Biochemist: The target is the PolC-type DNA polymerase III of Streptococcaceae, possibly just one domain of it.

Target sequence: MSTNQRPFKGQSLVAKLGNYTVVDIETTGMDGKQAKIIEISAIRVRDSQIVADFSMLINPHQRLTPFIKNLTGITDQMLASAPELPQVLLDFYAFLGDDVIIGHNVHFDVNALYDNLLEVHGLQLTNDMVDTLRLSRRFLDLPHHRLDDLTACFNLIGRHKHRALNDCRLTHAVYQKLCQFL

Starting 65-residue minibinder: MRHDPDFLEEAKESARGMSAEELAEFRAEVAEGRDPNKNSDEAAYRFFAELLEYIEELLREKERQ

Predicted structure:
């Protein structure tokens, strides 16, 4: 599968939206060629309010490296009883619908989801997206533009203690702050 | 691609929290990612090369303790 071109992949937008789905995935490695999706988290937003959430672990049938364990907080024990990729992809695809996808460095997430949906189910992911990393770089003069850097910049204290959805909720809050520049 | 400067800093921060045993495993993963037969992208090579050098420094520090 070529990583240089994905036919009918959605467009990256600079847009102020009230309706969207925030997406965050975790994978088993740094090399996209061999990385497997191990978690898909999402929140559905309508009229700028969170109205639903989605959070599923995925059994990759391999052990996690120390880097991934430390980066994600996901353990091999958590994954041992997790469902399989094909079903989780279908459930996520149904949850997402036609929404614009929002995320931080979301091109990574969209590319991984695009490739897996196509390979596993022959489904094309065509949703447009808004990348809070790109918005941040456009509007903010910061040394780094990680999600943590943005939450610090906007004084957004992590109020959600559930790991699976915390980054989605923070990204949603960051996006709303970034919309003030649009 | 996750091979940008912001992700590099996140990876370094994660490595700082690792034990020597975990760092040795992480070193092996990063060295494989730097392999030009598996990664011809110059940005990816620089990412893995810089991260590998950082891990080597951390391992040297832990050996002095």
């Amino acid at each position: 599968m070529s990583t240089n071109q994905r036919p009918f992949k959605g467009q990256s937008l600079v847009a102020k939206l009230g309706n969207y789905t925030v997406v965050d995935i975790e994978t088993t490695g740094m090399d996209g060629k061999q990385a497997k999706i191990i978690e898909i988290s999402a929140i559905r937003v309508r009229d700028s309010q969170i109205v639903a959430d989605f959070s599923m672990l995925i059994n990759p049938h391999q052990r996690l490296t120390p880097f991934i364990k430390n980066l994600t907080g996901i353990t091999d024990q958590m994954l041992a009883s997790a469902p399989e990729l094909p079903q989780v992809l279908l459930d996520f695809y149904a949850f997402l619908g036609d929404d614009v996808i929002i995320g931080h460095n979301v091109h990574f997430d969209v590319n991984a989801l695009y490739d897996n949906l196509l390979e596993v189910h022959g489904l094309q992911l065509t949703n447009d997206m808004v990348d809070t990393l790109r918005l941040s770089r456009r509007f903010l003069d910061l040394p780094h533009h990680r999600l943590d850097d943005l939450t610090a910049c906007f004084n957004l204290i992590g109020r959600h203690k559930h790991r699976a959805l915390n980054d989605c909720r923070l990204t949603h809050a960051v996006y709303q702050k970034l919309c003030q520049f649009l | 691609m996750r091979h940008d400067p912001d992700f590099l800093e996140e990876a370094k921060e994660s490595a700082r929290g690792m034990s020597a045993e975990e760092l040795a495993e992480f070193r092996a993963e990063v060295a494989e990612g730097r392999d030009p037969n598996k990664n011809s992208d110059e940005a990816a090579y620089r990412f893995f090369a810089e991260l590998l050098e950082y891990i080597e420094e951390l391992l040297r520090e832990k050996e002095r303790q």

Where is the site?

Structural biologist: The target offers a hydrophobic patch of Met30, Pro66, Phe67 and Leu71, and a basic stretch with Arg137, His144, His145 and Arg146. All structures here are computer models, and the binding effects are predicted from them, not measured.

Biochemist: Does the replacement M18W make this a weaker binder?

Structural biologist: Yes, weaker in the prediction. The binder's loop residue Met18 rests against the target's Phe67. With tryptophan no reliable pose emerges, perhaps because its rigid rings are too bulky there.

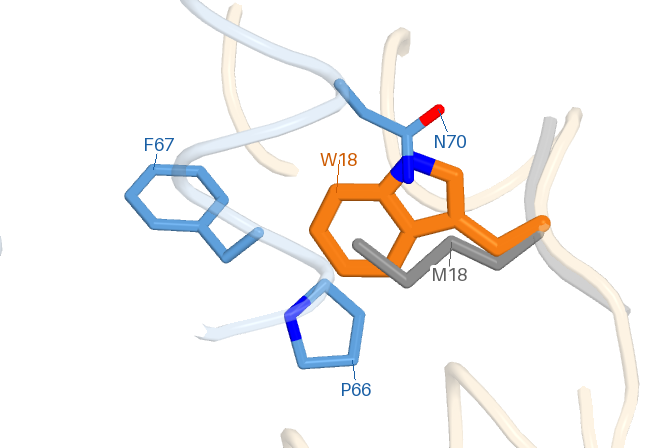
M18W overlaid on the earlier pose near Pro66, Phe67 and Asn70, with the old side chain gray, the new one orange and target residues blue. Here and below, any dashes link polar atoms that lie close in one sampled model; the text follows the consensus of the predictions, so the two can differ.

Biochemist: Claim: H3Y, D6Q, S14W and E22W together beat the running best. Agree?

Structural biologist: Disagree; predicted binding is worse. The binder's His3 hydrogen-bonds to the target's Met30 backbone, Asp6 pairs with Arg137, Ser14 touches Phe67, and Glu22 touches Pro66. The variant has no dependable placement. Losing the salt bridge could matter, but so could the added bulk.

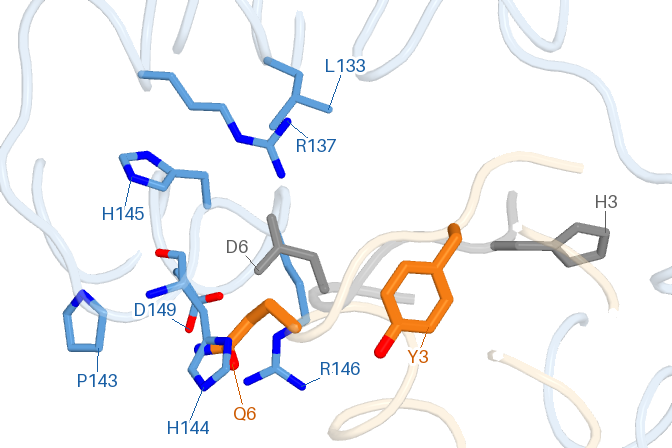
D6Q and H3Y overlaid on the earlier pose, with target Arg137, His144, His145 and Arg146.

Biochemist: Up, down or flat: binding after R2Y and E10P?

Structural biologist: Down, as modelled, with no clear docking. The binder's Arg2, in the opening loop, lies against target Phe108, and Glu10 against Leu71. Proline may disrupt the first helix, though neither replacement is isolated.

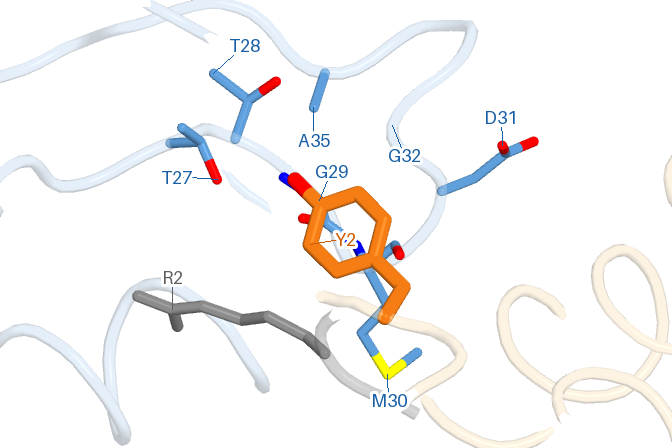
R2Y overlaid on the earlier pose near target Met30, Asp31 and Gly32.

Biochemist: Does F7M improve or worsen binding?

Structural biologist: It is predicted to worsen it. From the first helix, Phe7 spans the target's Met30, Phe67 and Leu71. Methionine leaves the pose uncertain, so in this design a flexible chain seems a poor substitute for the ring.

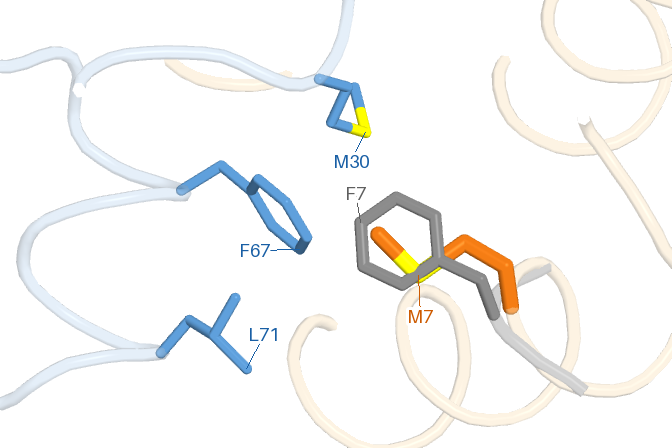
F7M beside target Met30, Phe67 and Leu71.

Biochemist: Were the binder to carry E9D, E10L, A11L and E25S, how would it fare?

Structural biologist: Likely worse than the running best. Binder residues 9, 10, 11 and 25 originally meet the target's His144, Leu71, Phe67 and Pro66, respectively. The variant cannot be placed with confidence, and the blame cannot be divided.

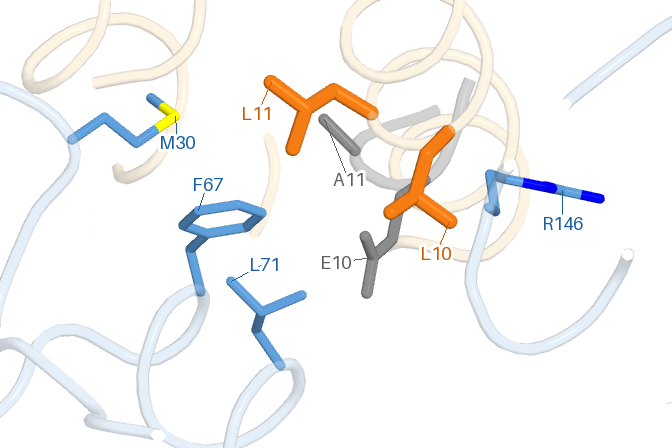
E10L and A11L with target Met30, Phe67, Leu71 and Arg146.

Biochemist: Do E10T and E13D, in the first helix, weaken binding?

Structural biologist: Not weaker, just about equivalent in the prediction. Thr10 only grazes the target's Leu71 and Arg146, while the shorter Asp13 keeps the salt bridge to Arg146. The starting design remains the running best.

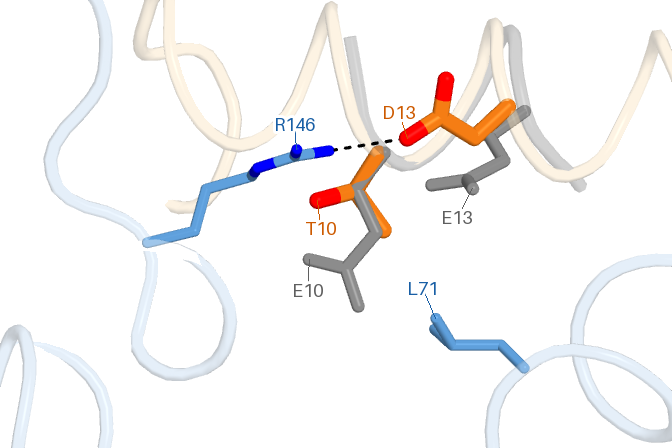
E10T and E13D beside target Leu71 and Arg146.

Biochemist: Claim: E10Y makes a better binder. Agree?

Structural biologist: Disagree; it is expected to bind worse. Glu10 leans on the target's Leu71, whereas tyrosine yields no trustworthy pose. Since threonine is tolerated in the previous step, the ring's size is a plausible cause.

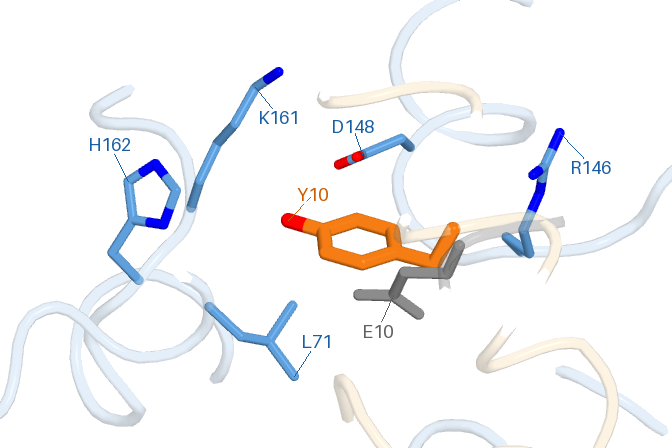
E10Y near target Leu71, Arg146 and His162.

Biochemist: Up, down or flat after D6E and L51F?

Structural biologist: Up, by prediction, and this becomes the running best. The longer Glu6 keeps the salt bridge to target Arg137 and reaches Leu133 and the Arg146 backbone, though it drops a hydrogen bond to His144 and nears the like-charged Asp149. In the third helix, Leu51 only brushes Met30, but Phe51 packs against Met30 and Phe67. The binder's Ser14 also gains Leu71, while Phe7, Glu25 and Glu29 lose contacts. Either replacement could supply the gain.

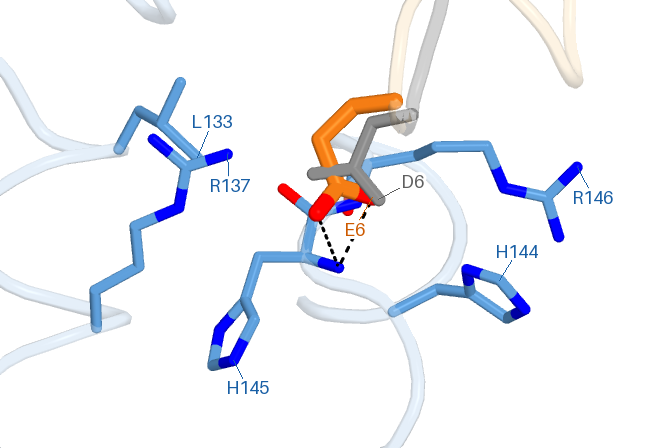
D6E among target Leu133, Arg137, His144, His145 and Arg146.

Biochemist: Does E10R improve or worsen binding?

Structural biologist: It worsens predicted binding greatly, and no convincing pose remains. Glu10 now just skims the target's Leu71 and Arg146. Arginine would bring extra length and a positive charge near Arg146, and either may be unwelcome.

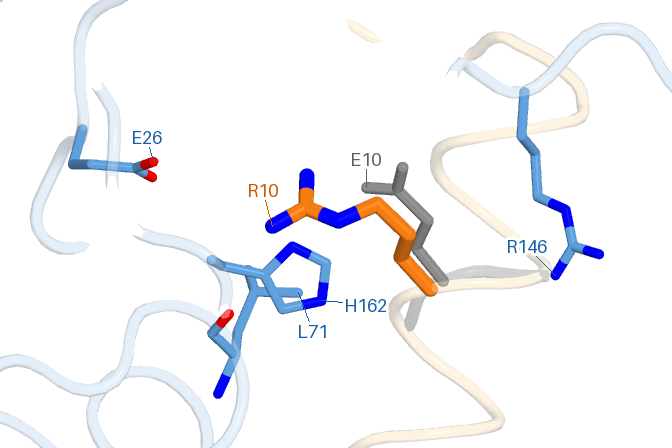
E10R overlaid on the earlier pose near target Leu71, Arg146 and His162.

Biochemist: How would a binder carrying only the further replacement A11L fare?

Structural biologist: Likely far worse than the running best. Ala11, in the first helix, sits against the target's Phe67. Leucine leaves the docking unresolved, suggesting too little room for it.

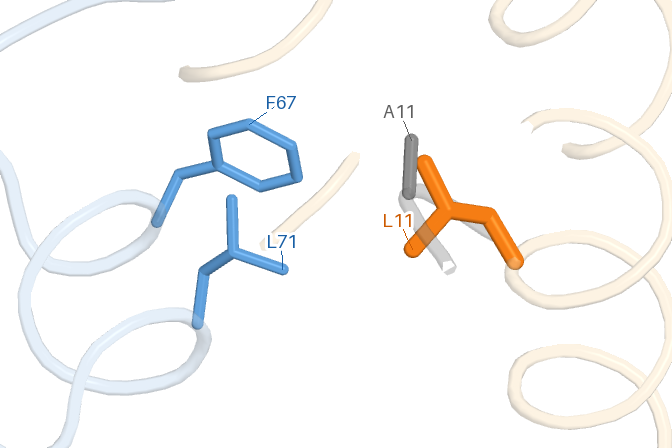
A11L beside target Phe67 and Leu71.

Biochemist: Do V30A and F51A make it a weaker binder?

Structural biologist: Yes, far weaker as computed, with no reliable pose. Alanine removes the Phe51 ring that covers the target's Met30 and Phe67. The binder's Val30, in the second helix, has no consistent target contact but might support the fold, so both may contribute.

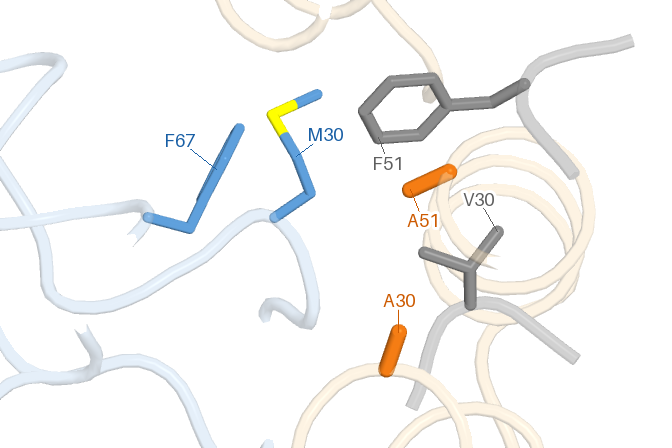
F51A and V30A with target Met30 and Phe67.

Biochemist: Claim: M18L improves on the running best. Agree?

Structural biologist: Agree; it is predicted to bind better and is carried forward. Leu18 meets the target's Pro66 and Phe67, just as methionine does, and the binder's Glu13 gains a salt bridge to Lys161. The contacts explain little, but leucine may fit more snugly while avoiding tryptophan's bulk.

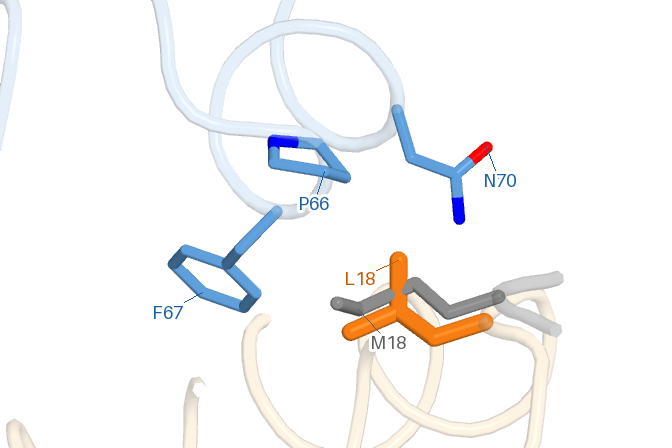
M18L beside target Pro66, Phe67 and Asn70.

Biochemist: Up, down or flat after E9L?

Structural biologist: Up in the model, giving a new running best. In the first helix, Glu9 touches the target's His144, while Leu9 also lies against Arg146. The bridge from Glu13 to Lys161 disappears. Leucine presumably suits the histidine's face and the arginine's hydrocarbon stem, even in a basic region.

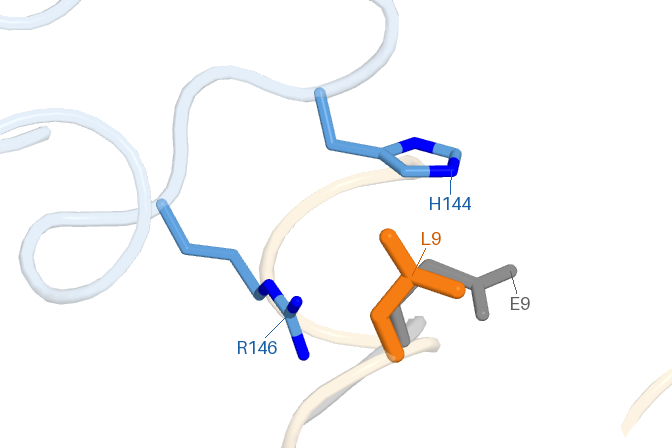
E9L beside target His144 and Arg146.

Biochemist: Do H3F, E6D, A11V and F51L together improve or worsen binding?

Structural biologist: They are predicted to worsen it. Phe3 trades the hydrogen bond to the target's Met30 backbone for packing. Asp6 keeps Arg137 but loses Leu133, Val11 adds Met30, and Leu51 loses Phe67, as does Ser14. New contacts elsewhere apparently fail to compensate, and no single cause is isolated.

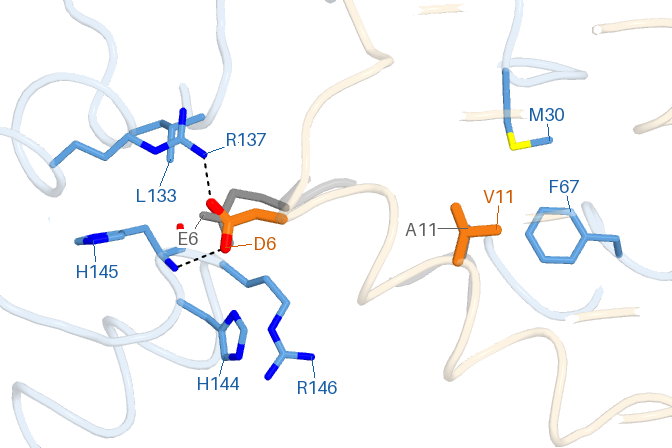
E6D and A11V with target Met30, Phe67, Leu133 and Arg137.

Biochemist: Were the binder to carry F26I, how would it compare?

Structural biologist: Likely far worse than the running best. From the second helix, Phe26 spans the target's Met30 and Phe67, but isoleucine reaches only Phe67. The binder's Ser14 also loses its hydrogen bond to the Phe67 backbone. The broad ring probably fills space that isoleucine cannot.

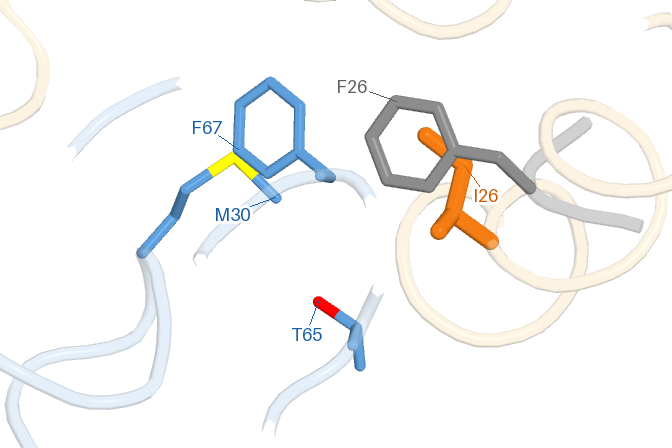
F26I near target Met30, Thr65 and Phe67.

Biochemist: Do H3L and E6Q weaken binding?

Structural biologist: Yes, greatly, according to the prediction. Leu3 touches the target's Met30 but cannot offer histidine's hydrogen bond. Neutral Gln6 keeps the bond to the His145 backbone yet loses His144 and the salt bridge to Arg137. Those polar links seem valuable, though their effects are not separated.

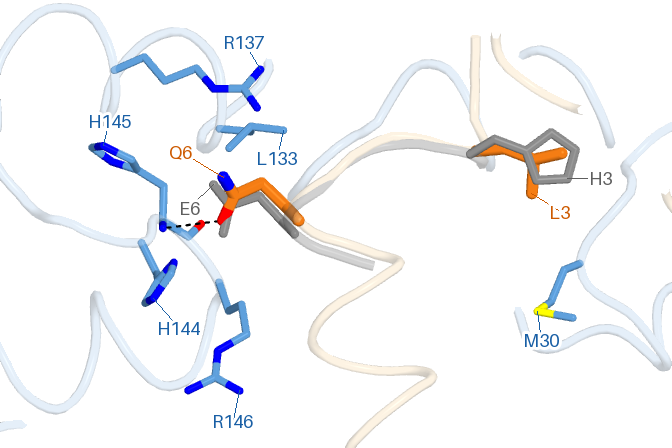
E6Q and H3L with target Met30, Arg137, His144 and His145.

Biochemist: Claim: H3Y, F7M, S14T and P36R beat the running best. Agree?

Structural biologist: Agree; modelled binding is better, and all four are kept. Tyr3 hydrogen-bonds to the target's backbone at Gly32 as well as Met30. Met7 keeps Met30 and exchanges Leu71 for Phe108. Thr14 gives up serine's hydrogen bonds but packs against Phe67, Asn70 and Leu71. In the second helix, Pro36 has no lasting contact, whereas Arg36 forms a salt bridge with Asp31 and touches Gln34. No one replacement earns the credit. F7M alone is unfavorable in the starting design, so context may matter, or its companions may outweigh it.

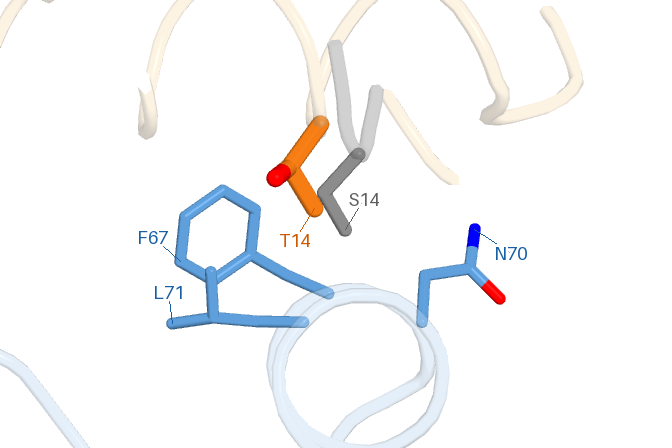
S14T beside target Phe67, Asn70 and Leu71.

Biochemist: Up, down or flat after M7R, L18H, E29Q and F48T?

Structural biologist: Sharply down in the prediction, with no credible pose. The binder's Met7 packs against target Met30 and Phe108, Leu18 against Pro66 and Phe67, and Phe48 against Met30 and Asp31, while Glu29 hardly reaches Thr65. Putting polar side chains at those hydrophobic positions probably undermines the interface.

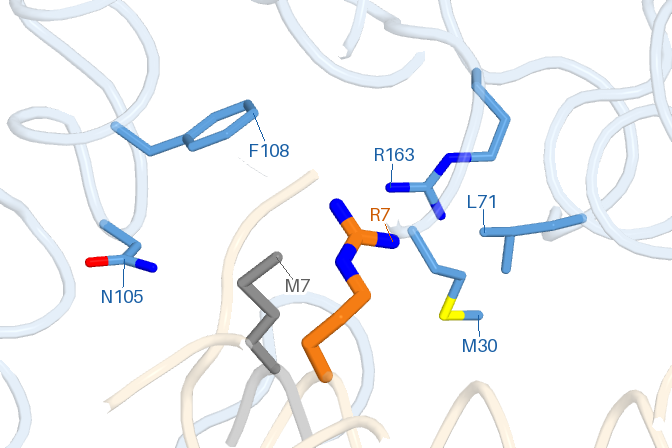
M7R near target Met30, Leu71 and Phe108.

Biochemist: Which design is best overall?

Structural biologist: The one carrying H3Y, D6E, F7M, E9L, S14T, M18L, P36R and L51F. It is predicted to bind far better than the start, with a confidently modelled interface.

Final sequence: MRYDPEMLLEAKETARGLSAEELAEFRAEVAEGRDRNKNSDEAAYRFFAEFLEYIEELLREKERQ

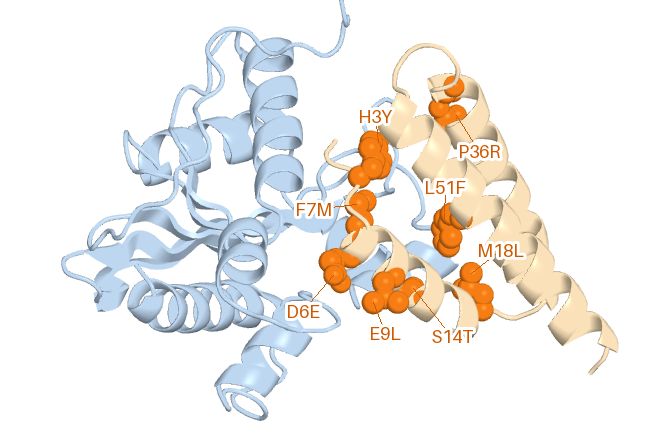
The final complex, with the target pale blue, the binder pale orange and side chains that differ from the start as orange spheres.

Biochemist: What does this target want from a binder?

Structural biologist: The predictions favor hydrophobic cover for the target's Met30 and Phe67, supplied by binder phenylalanines at 26, 47, 48 and 51, a nonpolar residue at 7, and leucine at 18. Small side chains suit 11 and 14.

Around that patch, they favor acids at binder positions 6 and 13, facing the target's Arg137 and Arg146, and leucine at 9, against His144 and Arg146. A hydrogen-bonding ring at 3 and arginine at 36, opposite target Asp31, also belong to the best design, though their support comes only from combined replacements.

They disfavor tyrosine or arginine at binder position 10, leucine at 11, tryptophan at 18 and isoleucine at 26. Combinations that neutralize position 6, shrink Phe51 or make the hydrophobic contacts polar are also predicted to bind worse.